Engineer: A glutamate projects from a helix in the binding site of our target, a CP12 domain-containing protein from unclassified Synechococcales.

The target sequence is MSEYLYDPEQEPEEWQEPIYAETPSQARRDCARRAADYTEQNQAPVELVKTSKASNQSQKRYLCHFRGFKP

The starting nanobody is QVQLVESGGGVVQAGGSLRLSCAASGSNFSIVYMAWYRQAPGNVRRLVAAIRTSTGSTNYEDSVRGRFTISRDNAENTVSLQMNSLKPEDTAIYYCNVLAYDYDTEVQKASWGQGTQVTVSS

Folding the sequences together gives this model.
Amino acid sequence: MSEYLYDPEQEPEEWQEPIYAETPSQARRDCARRAADYTEQNQAPVELVKTSKASNQSQKRYLCHFRGFKP
Amino acid sequence: QVQLVESGGGVVQAGGSLRLSCAASGSNFSIVYMAWYRQAPGNVRRLVAAIRTSTGSTNYEDSVRGRFTISRDNAENTVSLQMNSLKPEDTAIYYCNVLAYDYDTEVQKASWGQGTQVTVSS
């Protein structure tokens, strides 16, 4: 019996990954591209839910916030 | 958010053909990935075919390669799946999946169609 795994109603995981970018706009684009890369590799959707600064003092470090089935 | 309308499913004899279609609508978005998945009873939902919009790169499940063709029309935000030489094992609910970047909210979100039944009889 399969209760399986790629069901749109199933609760996915959220996680964060650091990224280096020159501007917030570049960070958002790079995070979006990484989510699309993961989607292609995993054969299951990985969403980008937010792009944020890594800290208040960070100028070029950001966090990509993903949702999906972590690879 | 992006809304999807699927069409084209049905019942067909083995060896026959069907064409599935999925149209995406909404405002201020860019599609990055479009795909068809299928799910037979008791099984996981699995990728059948996908196309990445930035590269045009396609990917197919091995069992459908050479029989199914995914294509898209960017002007209409529509993805299609041409299914030829259908076999009973292709029987499943087929789901359209679209990953889109939303310029208003700055997120990239997946949307799913409601599913359309394809039944291939011997």
């Amino acid at each position: 019996m399969s209760e399986y795994l790629y069901d749109p109603e199933q609760e996915p995981e959220e996680w964060q990954e650091p990224i280096y970018a020159e501007t917030p706009s570049q960070a958002r684009r790079d995070c979006a591209r990484r989510a699309a890369d993961y989607t292609e590799q995993n054969q299951a959707p990985v969403e980008l839910v937010k792009t944020s600064k890594a800290s208040n003092q960070s100028q070029k470090r950001y966090l990509c916030h993903f949702r999906g089935f972590k690879p | 958010q992006v809304q999807l309308v699927e069409s084209g499913g049905g019942v067909v004899q083995a060896g026959g053909s069907l064409r599935l279609s999925c149209a995406a609508s909404g405002s201020n978005f860019s599609i990055v990935y479009m795909a068809w998945y299928r799910q037979a009873p008791g099984n996981v939902r699995r990728l059948v075919a996908a196309i990445r919009t930035s590269t045009g790169s396609t990917n197919y499940e091995d069992s459908v390669r050479g029989r199914f063709t995914i294509s898209r029309d960017n002007a209409e935000n529509t993805v299609s799946l041409q299914m030829n030489s259908l076999k009973p094992e292709d029987t499943a609910i087929y789901y359209c999946n679209v990953l889109a970047y939303d310029y208003d909210t700055e997120v990239q979100k997946a949307s799913w169609g409601q599913g359309t039944q394809v039944t291939v009889s011997s």

Numbering runs sequentially along each chain, without an antibody scheme. How do they meet?

Analyst: The structures and all effects on binding are predictions, not measurements. That glutamate, Glu40, and its neighbour Asp37 form salt bridges with binder Arg52. CDR3 lies across the target's helix and a strand, while the framework meets its loops.

Engineer: What do Ser57Arg in CDR2 and Glu106Tyr in CDR3 do?

Analyst: The predicted effect is positive, and this mutant becomes the parent. Ser57 only grazes target Glu40, whereas the longer, positive arginine forms a salt bridge with it. Tyr106 gives up a salt bridge to target Arg28 but still rests against it. Either change could be responsible.

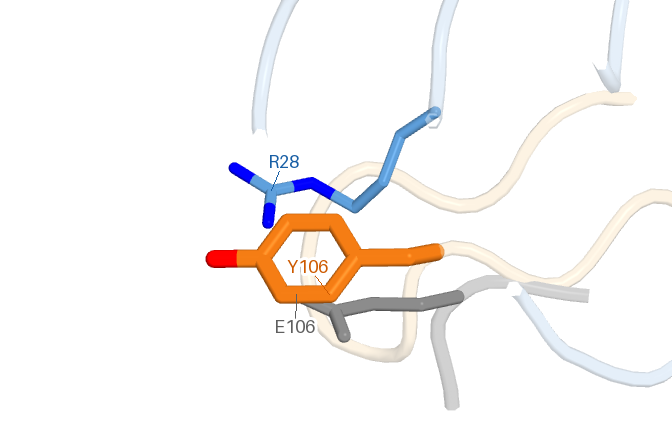
Glu106Tyr beside target Arg28, with the old side chain gray, the new one orange and the target's residues blue. Each close-up shows one of several predicted models, with close polar atoms joined by dashes; the description keeps to bonds found in a majority of the models.

Engineer: And Lys109Gln in CDR3?

Analyst: It scores far below the parent. Lys109 hardly reaches target Glu47, and the mutant has no reliably modelled complex. Losing a positive charge near that acid may matter, but so light a contact doesn't explain the size of the drop.

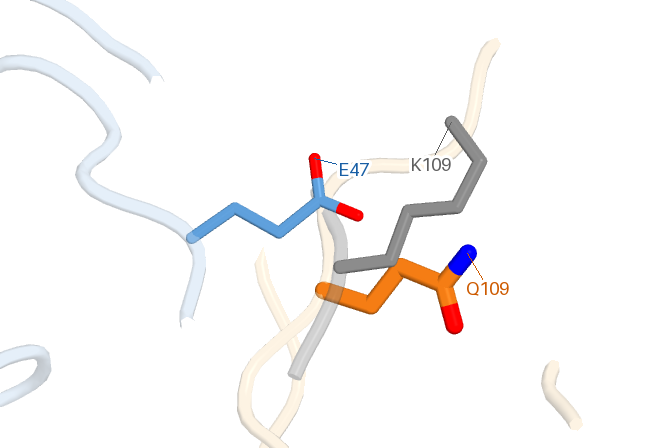
Lys109Gln beside target Glu47.

Engineer: What about Tyr106Trp?

Analyst: It is predicted to be tolerated, scoring about level, so the parent keeps tyrosine. Either ring lies against target Arg28, plausibly because aromatic faces suit arginine's flat, charged end. Binder Val32 loses contact with target Ala36 at no evident cost.

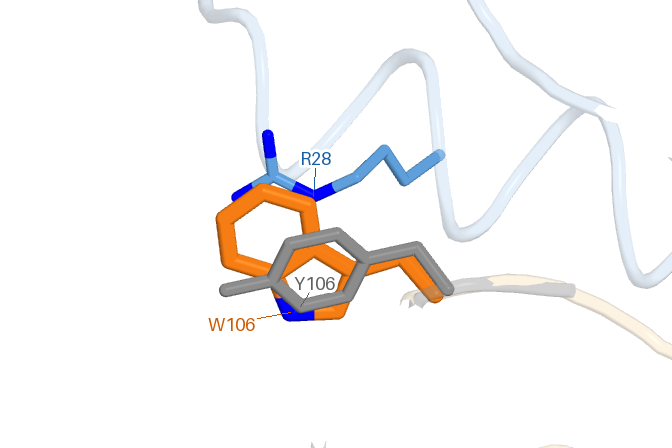
Tyr106Trp beside target Arg28.

Engineer: How do Arg57Lys and Asn59Tyr in CDR2 fare with Leu99Pro in CDR3?

Analyst: They are predicted to be very damaging. In the parent, Arg57 pairs with target Glu40, Asn59 brushes target Gln43, and Leu99 covers target Ala36 and Thr39. The mutant's placement is uncertain. Proline may distort CDR3, though its effect isn't isolated.

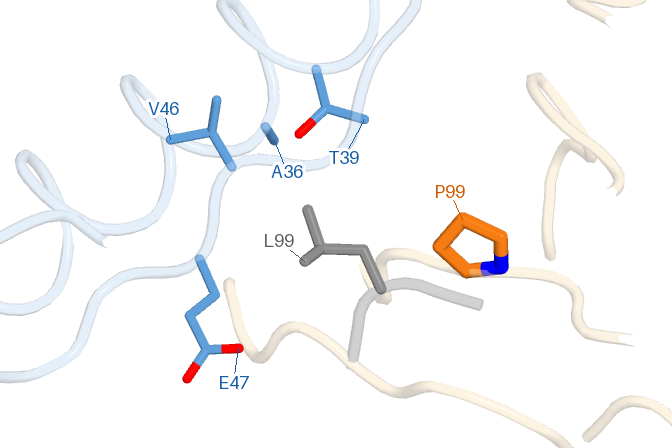
Leu99Pro with target Ala36, Thr39, Val46 and Glu47.

Engineer: And Arg57Tyr and Asn59Asp, with Val107Ile in CDR3?

Analyst: The predicted effect is strongly negative. Tyr57 touches target Glu40 without the salt bridge, Asp59 gains a hydrogen bond to target Gln43, and residue 107 stays marginal to the strand. Binder Val32 and Arg45 lose contact with target Ala36 and Tyr6, respectively. Removing a positive charge and adding a negative one probably suits this acidic patch poorly.

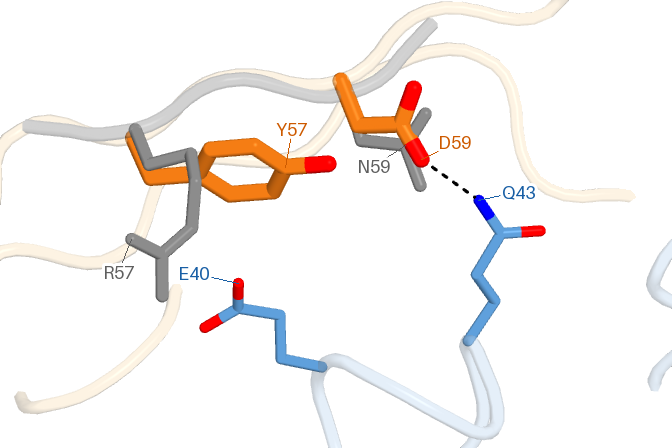
Arg57Tyr and Asn59Asp with target Glu40 and Gln43.

Engineer: What of Tyr33Phe in CDR1, Arg52Met in CDR2 and Gln108Asn in CDR3?

Analyst: That mutant scores below the parent. Binder residue 33 keeps target Thr39 but trades Glu40 for Gln43 and Ala44. Asn108 preserves glutamine's hydrogen bonds to the backbone of target Ala32 and Leu48. Neutral Met52 loses the salt bridges to target Asp37 and Glu40, a plausible cost that can't be separated from the rest.

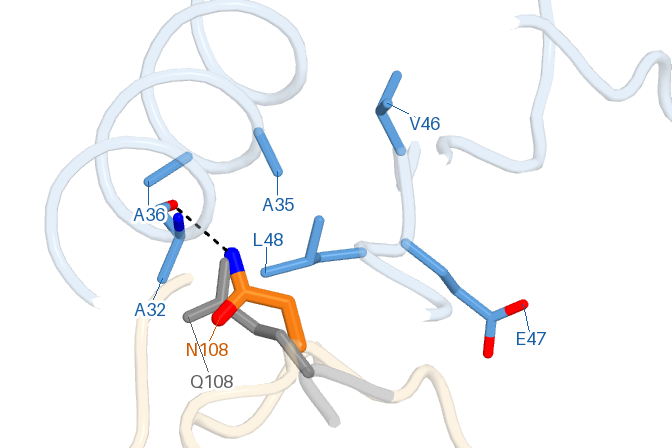
Gln108Asn with target Ala32, Glu47 and Leu48.

Engineer: How about Tyr106Met with Gln108Arg?

Analyst: The pair is predicted to destabilize the complex greatly, and no dependable structure emerges. It removes the ring beside target Arg28 and puts a long, charged side chain where glutamine fits against target Ala32 and Leu48. Either might hurt.

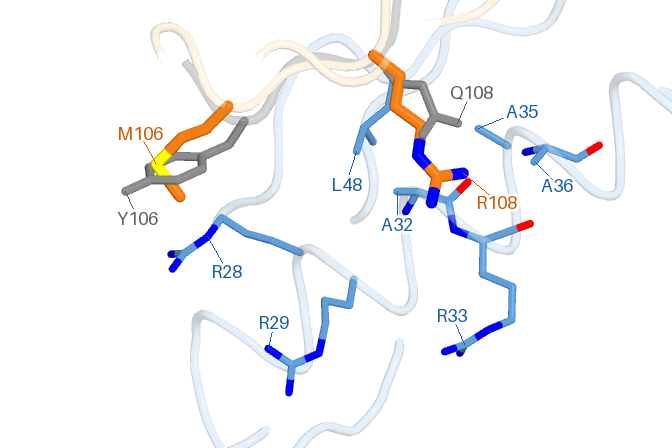
Gln108Arg and Tyr106Met laid onto the parent's pose, near target Arg28, Ala32 and Leu48.

Engineer: And Arg52Leu with Gln108Glu?

Analyst: This scores far below the parent. Leu52 still touches target Glu40 but cannot form salt bridges. Glu108 keeps its backbone pairing with target Leu48 but loses the hydrogen bond to target Ala32, as expected when an amide donor becomes a carboxylate. Both changes also make the binder more negative near an acidic surface, which may contribute.

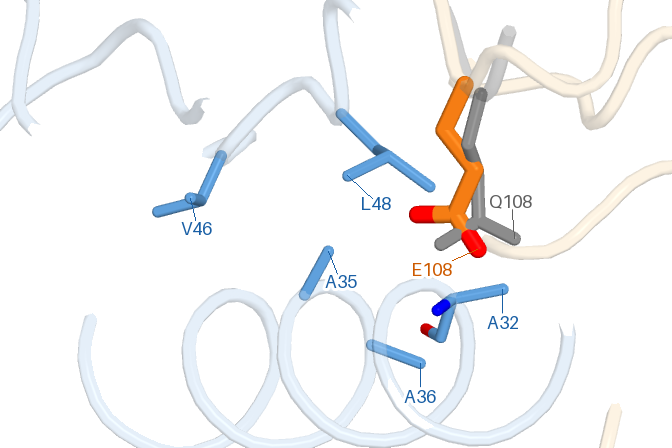
Gln108Glu with target Ala32, Ala35, Ala36 and Leu48.

Engineer: What happens with Asn59Lys, plus Tyr101Phe and Gln108Tyr in CDR3?

Analyst: Together they are predicted to be highly damaging. In the parent, Asn59 skims target Gln43, while Tyr101 and Gln108 both lean on target Ala32. The mutant can't be placed reliably, so its contacts are unknown. A rigid ring at 108 may be too bulky between the target's helix and strand, but the other changes could share the blame.

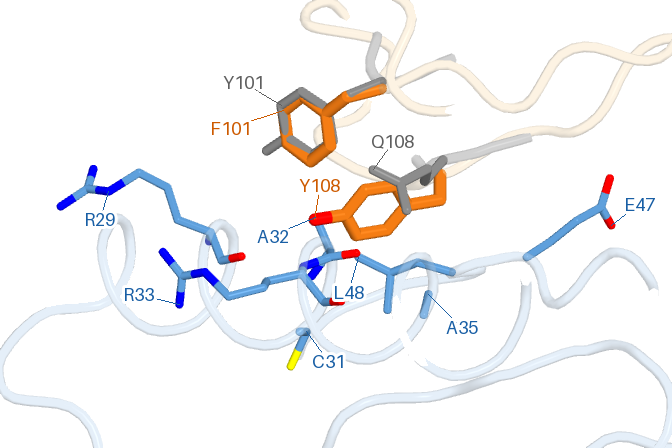
Gln108Tyr and Tyr101Phe laid onto the parent's pose, near target Ala32, Ala35 and Leu48.

Engineer: What does Tyr101Asp do?

Analyst: Its predicted effect is negative. Tyrosine lies on target Ala32, which the short aspartate scarcely reaches. Other contacts shift too, with binder Glu61 approaching the like-charged target Glu3. The ring probably covers the nonpolar alanine better than a small acid can.

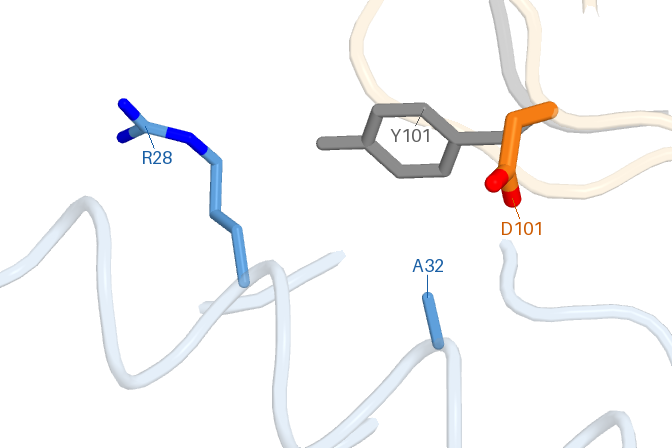
Tyr101Asp with target Arg28 and Ala32.

Engineer: And Arg52Asn by itself?

Analyst: It is predicted to destabilize the complex severely. Asn52 makes a hydrogen bond to target Glu40, but the salt bridges to Asp37 and Glu40 are gone, and neither it nor binder Leu99 now touches target Ala36. As a lone change, it suggests that this position needs arginine's reach and charge, which fits the methionine and leucine mutants too.

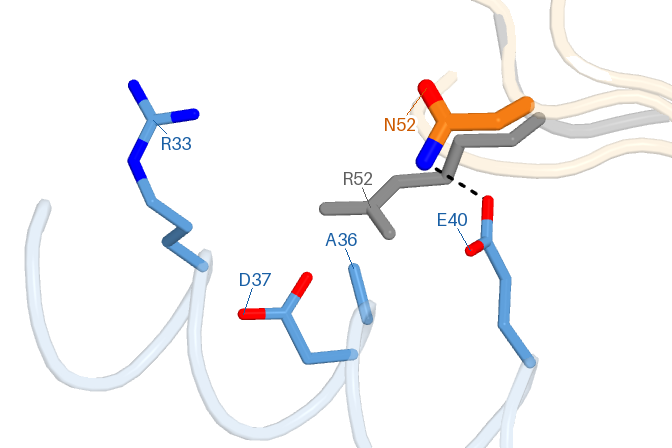
Arg52Asn with target Ala36, Asp37 and Glu40.

Engineer: How do Tyr101Asn, Tyr106Arg and Val107Ile fare together?

Analyst: They score far below the parent, without a trustworthy model of the complex. The rings that rest on target Ala32 and Arg28 both disappear, and Arg106 would bring a positive charge toward that arginine. Val107 is only at the fringe of target Leu48 and Val49. Lost packing and repulsion are plausible causes, though neither is isolated.

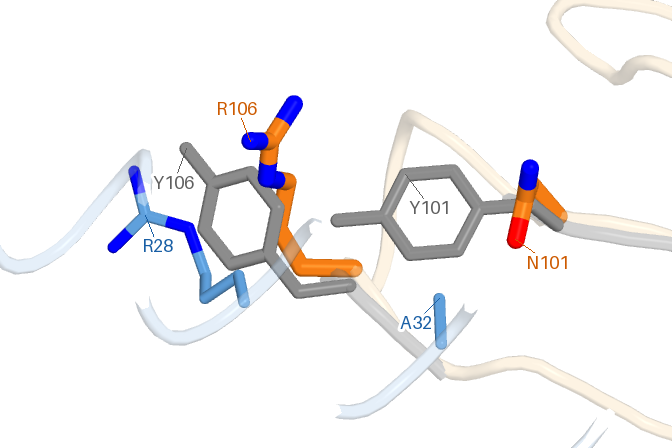
Tyr106Arg and Tyr101Asn laid onto the parent's pose, near target Arg28 and Ala32.

Engineer: What about Tyr106Ile?

Analyst: The predicted effect is strongly negative. Isoleucine still lies against target Arg28, so the contacts alone don't explain it. Since tryptophan is tolerated here, a broad aromatic face probably offers arginine something that a branched aliphatic side chain cannot, such as a cation-pi interaction.

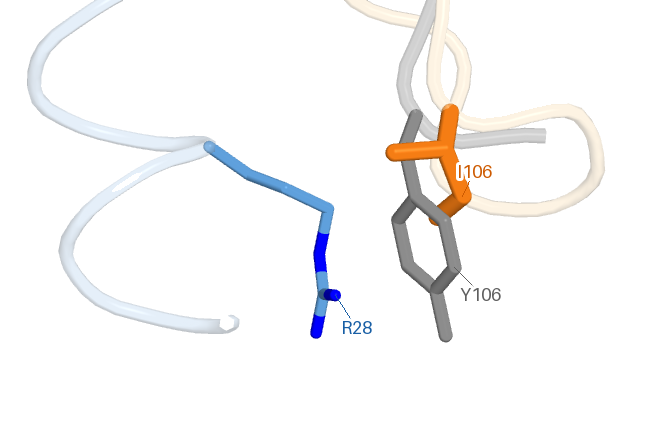
Tyr106Ile beside target Arg28.

Engineer: And Tyr33Thr, with Asn97Ile and Leu99Met in CDR3?

Analyst: This mutant is predicted to be very damaging. Thr33 gains a hydrogen bond to target Glu40 but leaves Thr39. Ile97 settles on target Pro45, which asparagine only grazes, and Met99 keeps target Thr39 while exchanging Ala36 for Glu47. Thinner cover on the helix may be the cost, but with several contacts gained, the cause is unclear.

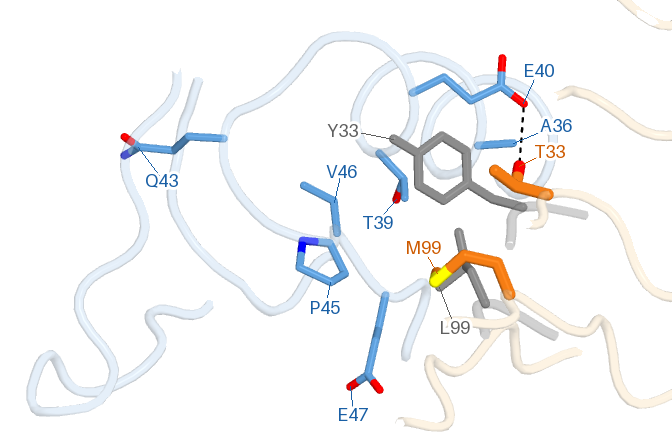
Leu99Met and Tyr33Thr with target Ala36, Thr39, Glu40 and Glu47.

Engineer: What of Arg57Asn with Leu99Asp?

Analyst: It scores far below the parent, and its binding geometry is uncertain. Asparagine cannot keep the salt bridge to target Glu40. Aspartate puts a charge where leucine covers target Ala36 and Thr39, and burying a charge is usually costly. Both may contribute.

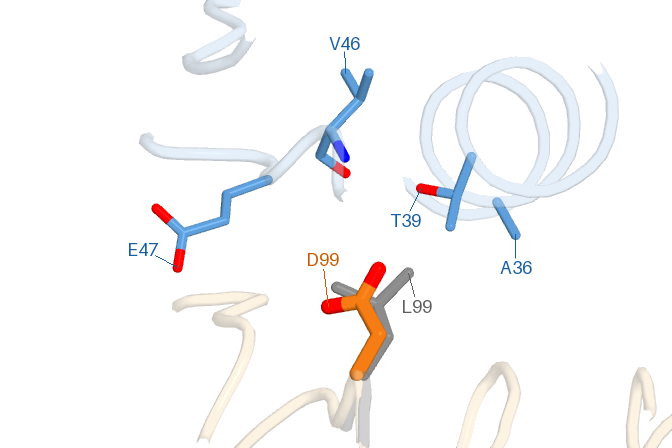
Leu99Asp laid onto the parent's pose, near target Ala36, Thr39 and Glu47.

Engineer: How about Tyr33Ile?

Analyst: It is predicted to be advantageous and becomes the parent. Tyrosine lies on target Thr39 and Glu40, whereas isoleucine sits on Ala36 and Thr39. A compact, nonpolar side chain probably matches their methyl groups well. The gain comes even though binder Val32 leaves target Ala36 and framework Tyr37 loses its hydrogen bond to the backbone of target Gln43.

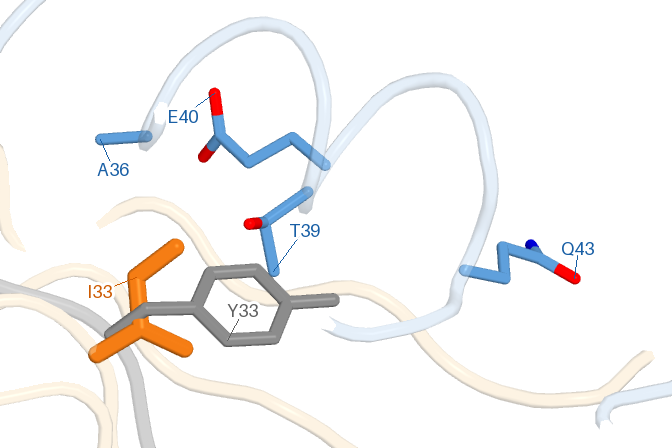
Tyr33Ile with target Ala36, Thr39, Glu40 and Gln43.

Engineer: And Leu99Met, Gln108Leu and Lys109Arg?

Analyst: They are predicted to stabilize the complex, and all three are carried forward. Leu108 gives up glutamine's contacts with target Ala32, including the hydrogen bond, but nestles against Ala35, Ala36 and Leu48 and keeps the backbone pairing with Leu48. Binder residue 99 moves from target Ala36 to Pro45 and Glu47, and binder Val107 regains target Val49. Arg109, like lysine, only skirts target Glu47. Better nonpolar packing is a reasonable inference, but no single change can take the credit, and Met99 also appears in a mutant that scores poorly.

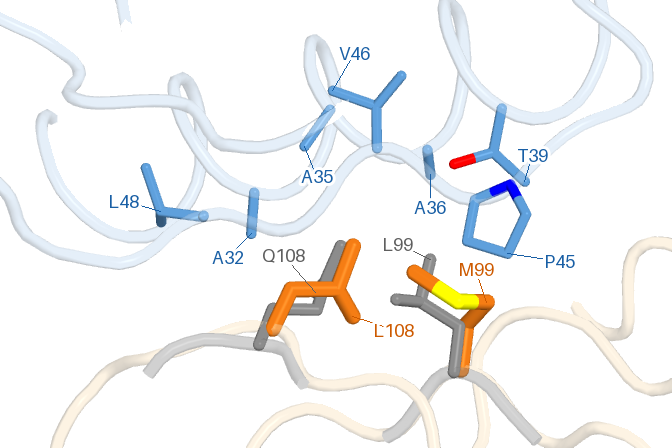
Gln108Leu and Leu99Met with target Ala35, Ala36, Pro45 and Leu48.

Engineer: Which design comes out best overall?

Analyst: That one, which scores far above the start and has a confidently predicted interface. It carries Tyr33Ile, Ser57Arg, Leu99Met, Glu106Tyr, Gln108Leu and Lys109Arg.

Its sequence is QVQLVESGGGVVQAGGSLRLSCAASGSNFSIVIMAWYRQAPGNVRRLVAAIRTSTGRTNYEDSVRGRFTISRDNAENTVSLQMNSLKPEDTAIYYCNVMAYDYDTYVLRASWGQGTQVTVSS

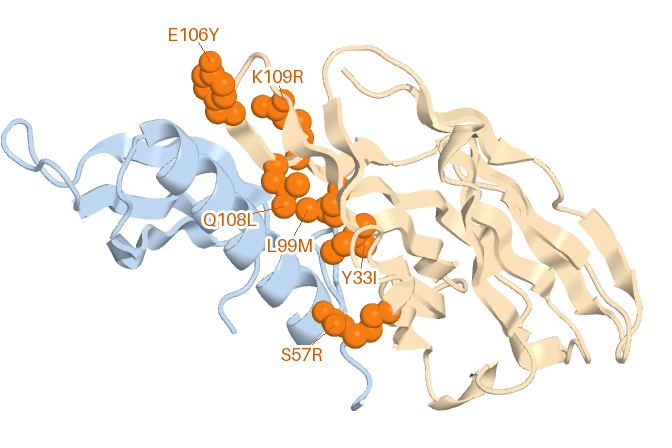
The whole final complex, with the target pale blue, the binder pale orange and the side chains that differ from the start as orange spheres.

Engineer: So what does this target want from a binder?

Analyst: The predictions favor positive charge facing target Asp37 and Glu40, most clearly arginine at binder position 52 and probably at 57 too. They favor an aromatic ring at 106 against target Arg28, and tyrosine over aspartate at 101 against target Ala32. The patch around target Ala35, Ala36, Thr39 and Leu48 appears to suit aliphatic side chains, with isoleucine at 33 and, less certainly, leucine at 108 accompanied by methionine at 99. The best model also retains backbone hydrogen bonds from binder 108 and 110 to the target's strand, and framework contacts with its loops.

The predictions argue against neutral replacements for Arg52, glutamine at 109 and isoleucine at 106. Proline or aspartate at 99, and charged or aromatic residues at 108, also look unfavorable, though they appear only alongside other changes.